# A minibinder against an N-acetyltransferase domain

A loop arginine, long and positively charged, marks this site on an N-acetyltransferase domain-containing protein from Alphaproteobacteria. The binder facing it has 63 residues. All structures and binding outcomes here are computer predictions, not measurements.

Target: MIPGVTVRDMTAADLDAARGLIDQLGYDIPADEMERRFRAVTEADGHHALMVAELDGGIVGLLHIFARPALEKPVEALVQSLVVDQTLRGSGIGRALMDRAEGWARGRGLESVTLHTRATRAEARAFYRALGYDEVAEAMLMRKTLHPE

Starting binder: GKSKEEFLIVLHNKDNDSWRLVLRPKKGGKYPYSIKRITKEEAEKLLKEDPEIKFIEATNIYQ

A model of the two together, with the target as the first chain:
Amino acid sequence: MIPGVTVRDMTAADLDAARGLIDQLGYDIPADEMERRFRAVTEADGHHALMVAELDGGIVGLLHIFARPALEKPVEALVQSLVVDQTLRGSGIGRALMDRAEGWARGRGLESVTLHTRATRAEARAFYRALGYDEVAEAMLMRKTLHPE
Amino acid sequence: GKSKEEFLIVLHNKDNDSWRLVLRPKKGGKYPYSIKRITKEEAEKLLKEDPEIKFIEATNIYQ
Repeated sequence: MIPGVTVRDMTAADLDAARGLIDQLGYDIPADEMERRFRAVTEADGHHALMVAELDGGIVGLLHIFARPALEKPVEALVQSLVVDQTLRGSGIGRALMDRAEGWARGRGLESVTLHTRATRAEARAFYRALGYDEVAEAMLMRKTLHPE
Repeated sequence: GKSKEEFLIVLHNKDNDSWRLVLRPKKGGKYPYSIKRITKEEAEKLLKEDPEIKFIEATNIYQ
């Protein structure tokens, strides 16, 4: 791990830097839209956590985890997203973020952390297996675009 | 050596076919860095013309 990396809760002051990390992936989010999304997540009644990795005063990673209640099974923690500065991959930033996310889940009494990653992403799958995650299922992502009448 | 100069990195994400040019500070520089949208043609030209420009296939560890 690169020395000097710290992980902490995300605040509104981090939004521009977070947009930059997401922009590296080709997703161009307007600032006002990013703020609306941040507010929606943070106002979801304490079921969500946003955290960032900081290095030299800059944000080099972000993670979103939430507790998902369900009718037919126990609540579980789900990692919604993990984004690391593409130029710093392999430096332990993702592990540091996942460690804090697992701590969040334990603090809520949850017994597992679950995530989805694409079957074709060998690097991502190897990363999670190295952290002790098991590949327990494959599923299709099904989407329907809804149009106004 | 130790320079105020930055280095250039071409990022490509095959999932959405996006291309970005990152100007990242060398050791001792600070964040944030600058990032610019470029076309595939611009990226290929940059990589062909300057062997010091790095190429990274951008990967979202989720998704």

Each mutant is built on the best design so far and compared with it.

## S18T + I56V

Binder Ser18 grazes target Leu25 and Gly26, and binder Ile56 rests on target Thr87. What does moving a methyl group from one position to the other do?

Result: The mutant ranks far worse, with no reliable pose. The two edits' effects cannot be separated.

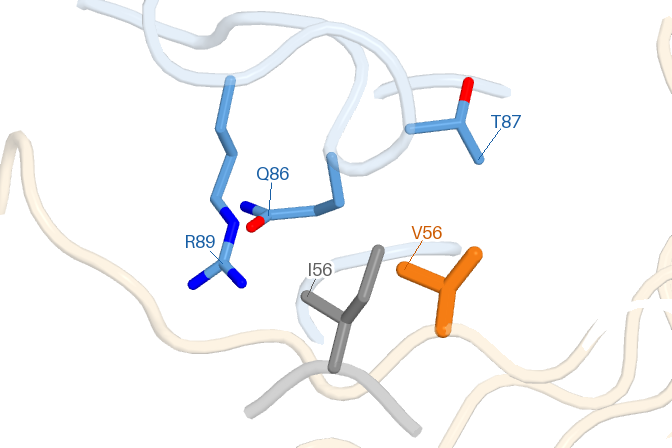
I56V near target Gln86, Thr87 and Arg89, with old side chains gray, new ones orange and target residues blue. The close-ups each come from a single predicted structure, whose polar contacts are dashed; the description keeps to bonds found in a majority of the models.

## D15Q + R24H

Binder Asp15 forms a salt bridge with target Arg121, and binder Arg24 lies against target Leu88. What happens without these charges?

Result: The predicted loss is large, and no placement is dependable. Neutral glutamine cannot form the salt bridge, which may contribute.

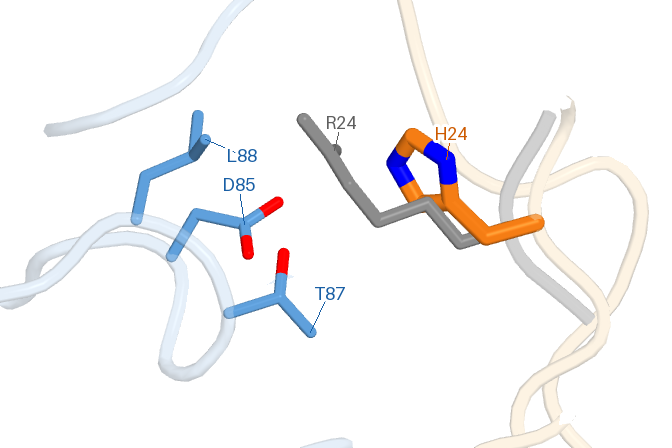
R24H overlaid on the earlier pose, near target Asp85, Thr87 and Leu88.

## L11F + D15A

Binder Leu11 contacts target Gln24 and Gln86, while binder Asp15 pairs with target Arg121. How do a ring and a methyl group compare?

Result: This is a much poorer predicted binder, its position uncertain. Crowding or the missing charge could be responsible.

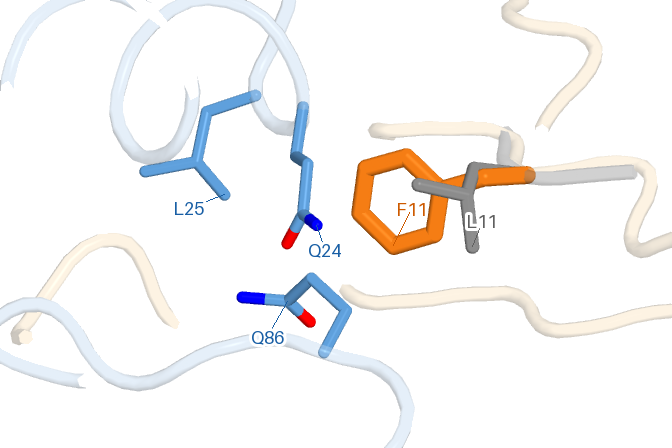
L11F overlaid on the earlier pose, near target Gln24, Leu25 and Gln86.

## I9T + R24Q

Binder Ile9 touches target Thr87, and binder Arg24 touches target Leu88. How do smaller, uncharged polar residues fare?

Result: The mutant ranks better, and both edits carry forward. Neither new residue keeps a steady contact, but binder Lys30 reaches target Gly58, and binder Tyr31 gains contact with target Leu88 and a backbone hydrogen bond to target Ile59. Less bulk may let this loop settle.

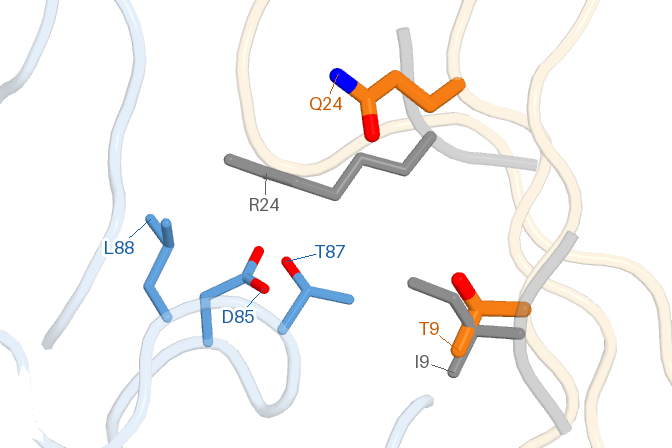
I9T + R24Q near target Asp85, Thr87 and Leu88.

## R20K + K30Y

Binder Arg20 bonds to target Asp23 through both charge and backbone, and touches target Gly26. Binder Lys30 covers target Gly57 and Gly58. What do lysine and tyrosine change?

Result: The pair is predicted to be strongly deleterious, with no trustworthy pose. Lysine keeps the charge but lacks arginine's broad hydrogen-bonding group; tyrosine could also be responsible.

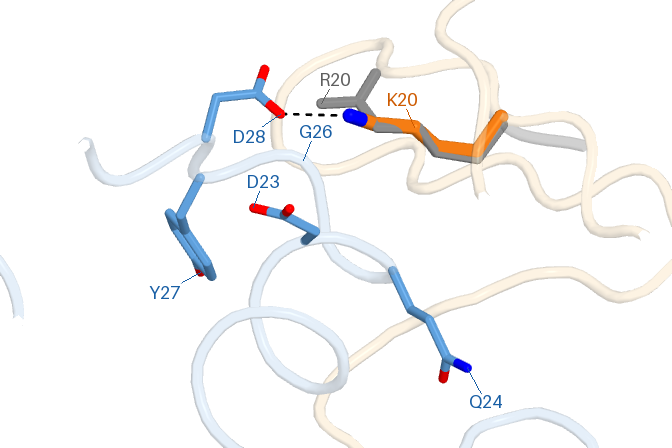
R20K near target Asp23, Gly26 and Asp28.

## N16Y + I56V

Binder Asn16 hydrogen-bonds to the backbone of target Leu25 and Gly26 and touches Tyr27. Binder Ile56 meets target Gln86 and Thr87. What follows from enlarging one and trimming the other?

Result: The mutant ranks far worse and cannot be placed reliably. Tyrosine probably cannot reproduce the short amide's bonds, though valine's share is unknown.

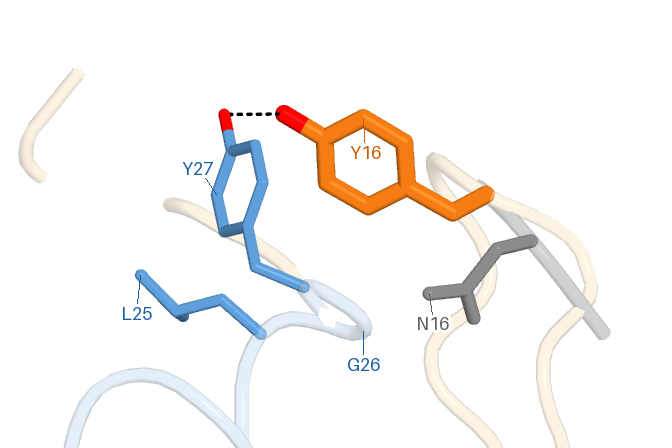
N16Y near target Leu25, Gly26 and Tyr27.

## Y62S

Binder Tyr62 lies against target Leu82, Val84, Phe127 and Tyr128. What does removing its ring do?

Result: The edit is a predicted gain and is kept. Serine touches target Ser81 and Leu82, while binder Ile61 leaves target Arg89, Glu123 and Ala124 for Leu82 and Val84. Removing the ring seems to open this hydrophobic patch to its neighbor.

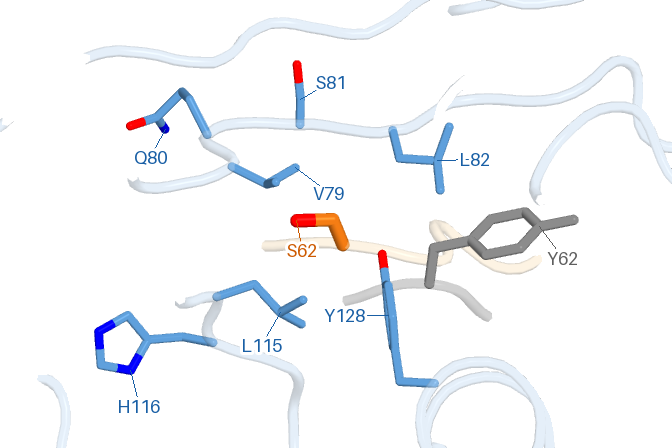
Y62S near target Ser81, Leu82 and Tyr128.

## Y31R + I61L

Binder Tyr31 contacts target Leu55, Val60, Asp85 and Leu88 and bonds to the Ile59 backbone. Binder Ile61 now meets target Leu82, Val84, Ala124, Phe127 and Tyr128. What do a new charge and different branching bring?

Result: This is a better predicted binder, and both edits stay. Arginine keeps the backbone bond, adding a salt bridge to target Asp85 and a hydrogen bond to Thr87. Leucine sits against target Leu82, Ala124 and Phe127, and binder Thr59 gains hydrogen bonds to target Arg89 and Glu123. This mutant alone cannot apportion credit.

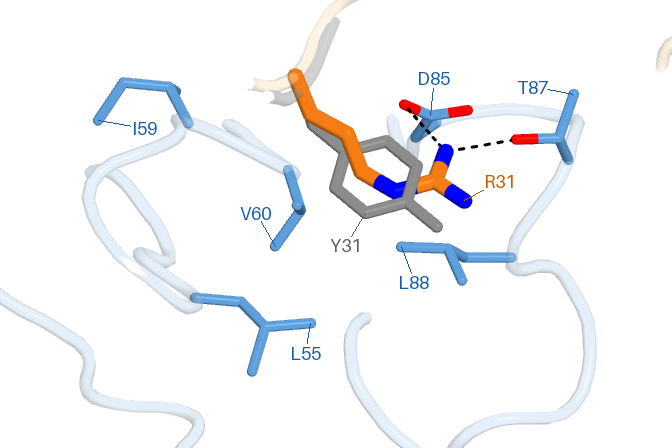
Y31R near target Ile59, Val60, Asp85, Thr87 and Leu88.

## T9L

Binder Thr9 now rests on target Thr87. How does a larger, nonpolar residue do here?

Result: It is predicted to destabilize the complex greatly. Leucine scarcely meets target Thr87, and the binder's 30–31 loop loses its hold on target Gly57, Gly58 and Ile59. Bulk here may displace that loop.

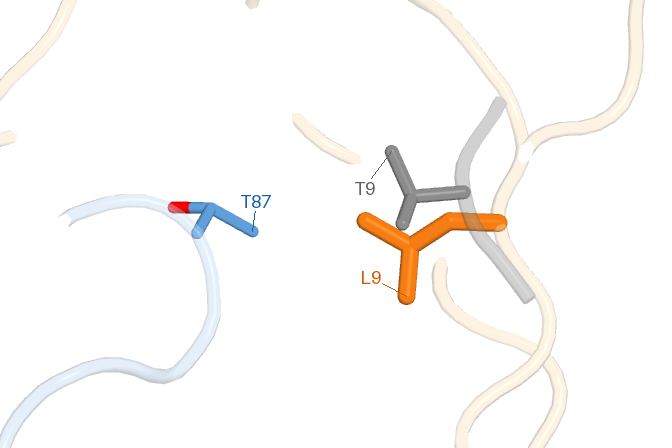
T9L beside target Thr87.

## L11E + Q63S

Binder Leu11 lies on target Gln24 and Gln86, and binder Gln63 on target His116. What do an acid and a shorter last residue do?

Result: The predicted loss is large, with no credible pose. Burying a charge at position 11 may be costly, but neither edit is isolated.

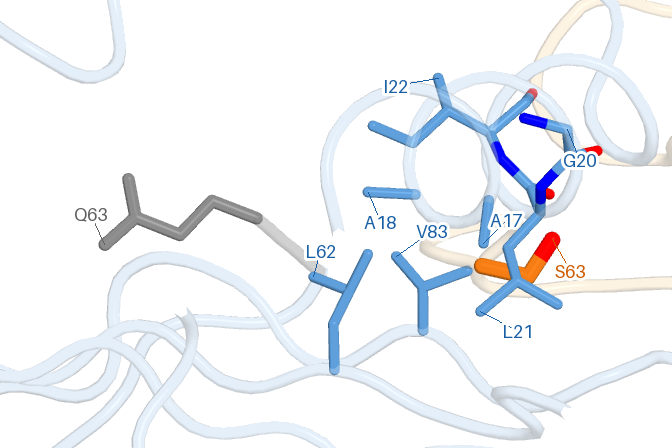
Q63S overlaid on the earlier pose, with target Ala17, Gly20, Leu21 and Val83.

## N16Q

Binder Asn16 hydrogen-bonds to the backbone of target Leu25. Does one extra methylene matter?

Result: The mutant ranks far worse, and its pose is unresolved. The amide is retained, so its reach probably matters.

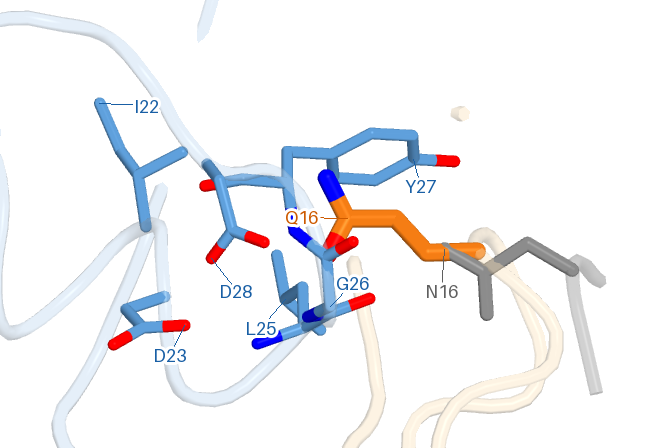
N16Q overlaid on the earlier pose, near target Leu25, Gly26 and Tyr27.

## A58W

Binder Ala58 sits against target Gln86. What does a large ring do here?

Result: It is predicted to be strongly deleterious. Tryptophan adds contact with target Leu25, but binder Asn13 loses that partner, and binder Lys30 and Arg31 lose packing on target Gly58 and Asp85. The ring may wedge the surfaces apart.

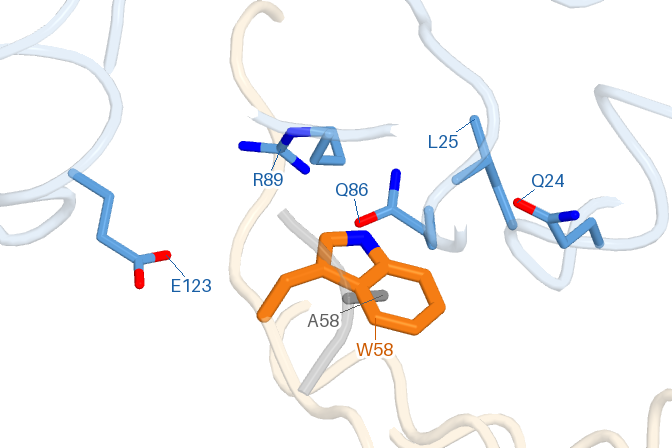
A58W near target Leu25, Gln86 and Arg89.

## R20Q + N60V

Binder Arg20 now forms salt bridges with target Asp23 and Asp28 and bonds to the Asp23 and Gly26 backbone. Binder Asn60 touches target Leu25 and Arg121. How do glutamine and valine compare?

Result: This is a much poorer predicted binder. Glutamine bonds only to the target Gln24 backbone, valine stays on target Leu25, and the binder's 30–31 loop loses contacts. The missing salt bridges are a plausible contributor.

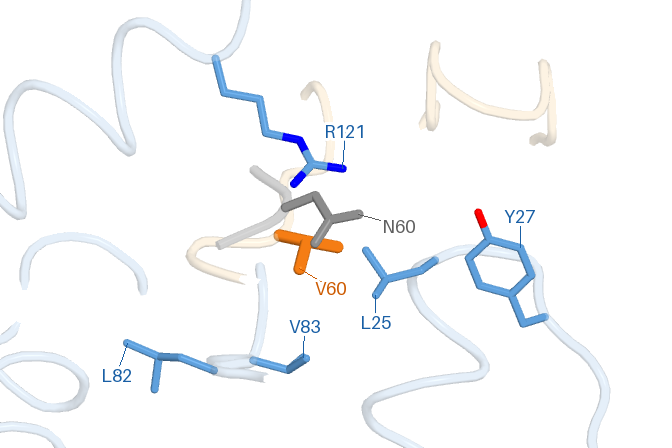
N60V near target Leu25, Tyr27 and Arg121.

## N60L

Binder Asn60 lies against target Leu25 and Arg121. What about a nonpolar residue of similar shape?

Result: The mutant ranks far worse, without a dependable pose. Polarity may matter, though asparagine's contacts do not explain why.

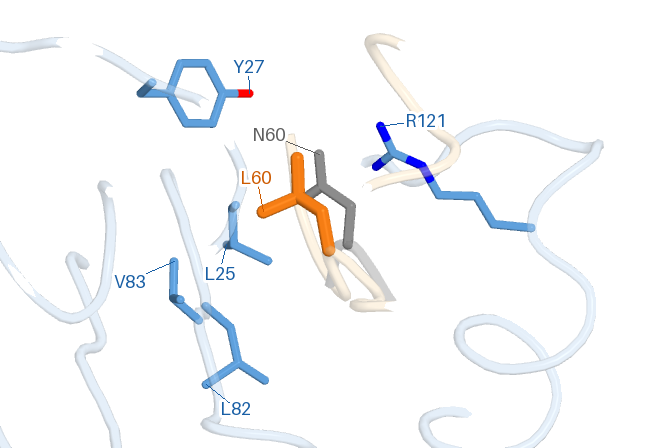
N60L near target Leu25, Leu82 and Arg121.

## R31Y

Binder Arg31 pairs with target Asp85, bonds to Thr87 and Ile59, and touches Val60 and Leu88. What does restoring tyrosine do?

Result: The edit is predicted to be about neutral, and arginine stays. Tyrosine loses the salt bridge but keeps the packing and backbone bond, adding target Leu55. The charge seems dispensable, which points to I61L for the earlier predicted gain.

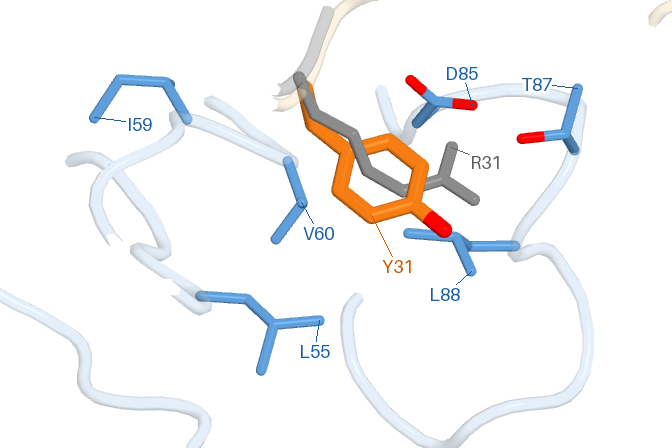
R31Y near target Leu55, Ile59, Val60, Asp85 and Leu88.

## R20M + N60E

Binder Arg20 engages target Asp23, Gly26 and Asp28, and binder Asn60 meets target Leu25 and Arg121. What follows from removing a positive charge and adding a negative one?

Result: The predicted loss is large. Methionine only touches target Gly26, glutamate hydrogen-bonds to target Tyr27, and the binder's 30–31 loop again loses contacts. The new bond apparently cannot compensate, though either edit could be the cause.

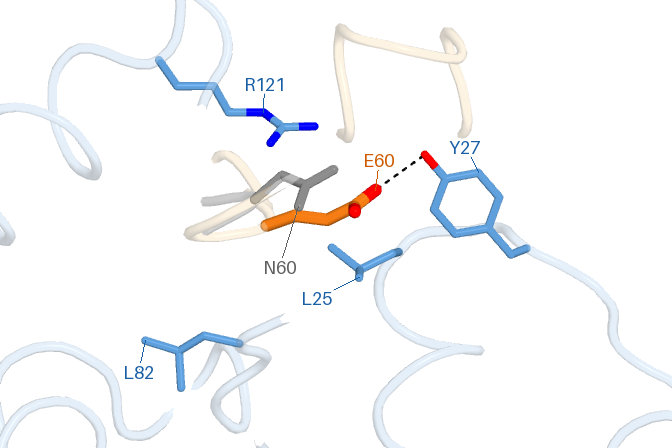
N60E near target Leu25, Tyr27 and Arg121.

## N16E

Binder Asn16 donates a hydrogen bond to the backbone of target Leu25. How does glutamate fare?

Result: It is predicted to be highly deleterious, leaving no reliable pose. Like glutamine and tyrosine it is longer than asparagine, and its carboxylate cannot donate that bond, both likely drawbacks.

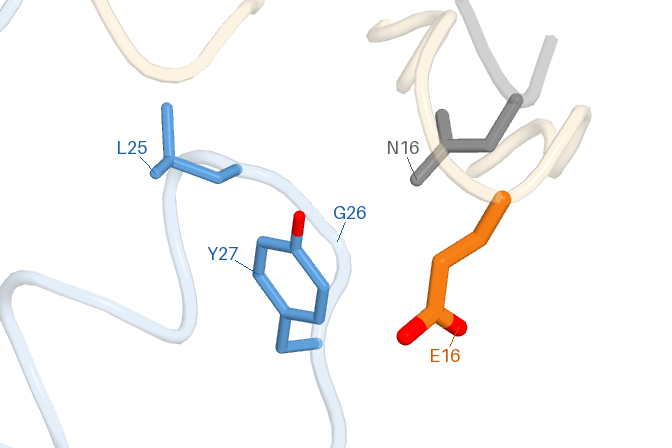
N16E overlaid on the earlier pose, near target Leu25, Gly26 and Tyr27.

## L61I

Binder Leu61 contacts target Leu82, Ala124 and Phe127, and its backbone bonds to Tyr128. What does moving the branch back do?

Result: The mutant ranks far worse. Isoleucine still occupies the patch, trading target Ala124 for Val84, but binder Thr59 and Ser62 lose hydrogen bonds to target Glu123 and Arg121. Branching next to the backbone may shift the tail, supporting the credit given to leucine.

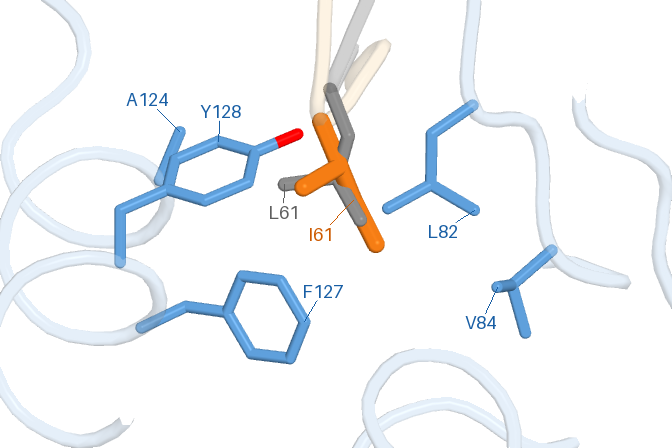
L61I near target Leu82, Val84, Ala124, Phe127 and Tyr128.

## The final design

The best design carries I9T + R24Q + Y31R + I61L + Y62S. It is a far better predicted binder than the start, with a confidently modelled interface.

Final binder: GKSKEEFLTVLHNKDNDSWRLVLQPKKGGKRPYSIKRITKEEAEKLLKEDPEIKFIEATNLSQ

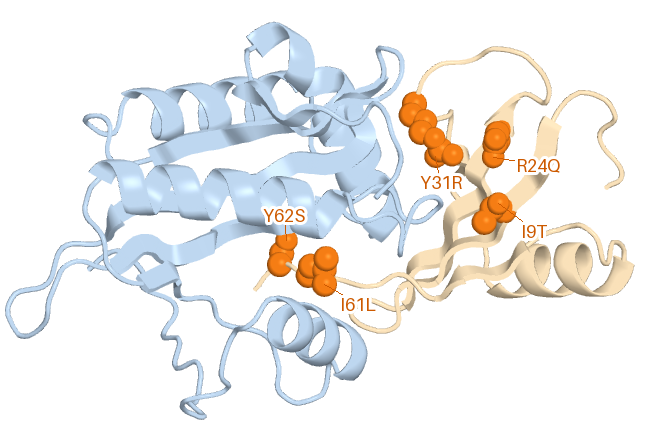
The whole final complex, with the target pale blue, the binder pale orange and the changed side chains as orange spheres.

## What this target wants

At the target's hydrophobic patch around Leu82 and Phe127, the predictions favor leucine over isoleucine at binder position 61, with a small serine beside it. Near target Leu25 they favor the binder's short, polar Asn16 and Asn60; avoid longer side chains at 16 and leucine at 60.

They also favor keeping binder Arg20 against target Asp23 and Asp28, binder Asp15 against target Arg121, and binder Leu11 on target Gln24 and Gln86, although these were changed only in paired edits.

Binder position 31 accepts arginine or tyrosine, both of which cover target Val60 and Leu88 and keep the backbone bond to Ile59. Near target Gln86 and Thr87, the predictions favor small residues, binder Thr9 and Ala58. Avoid bulk there, since it appears to cost contacts elsewhere.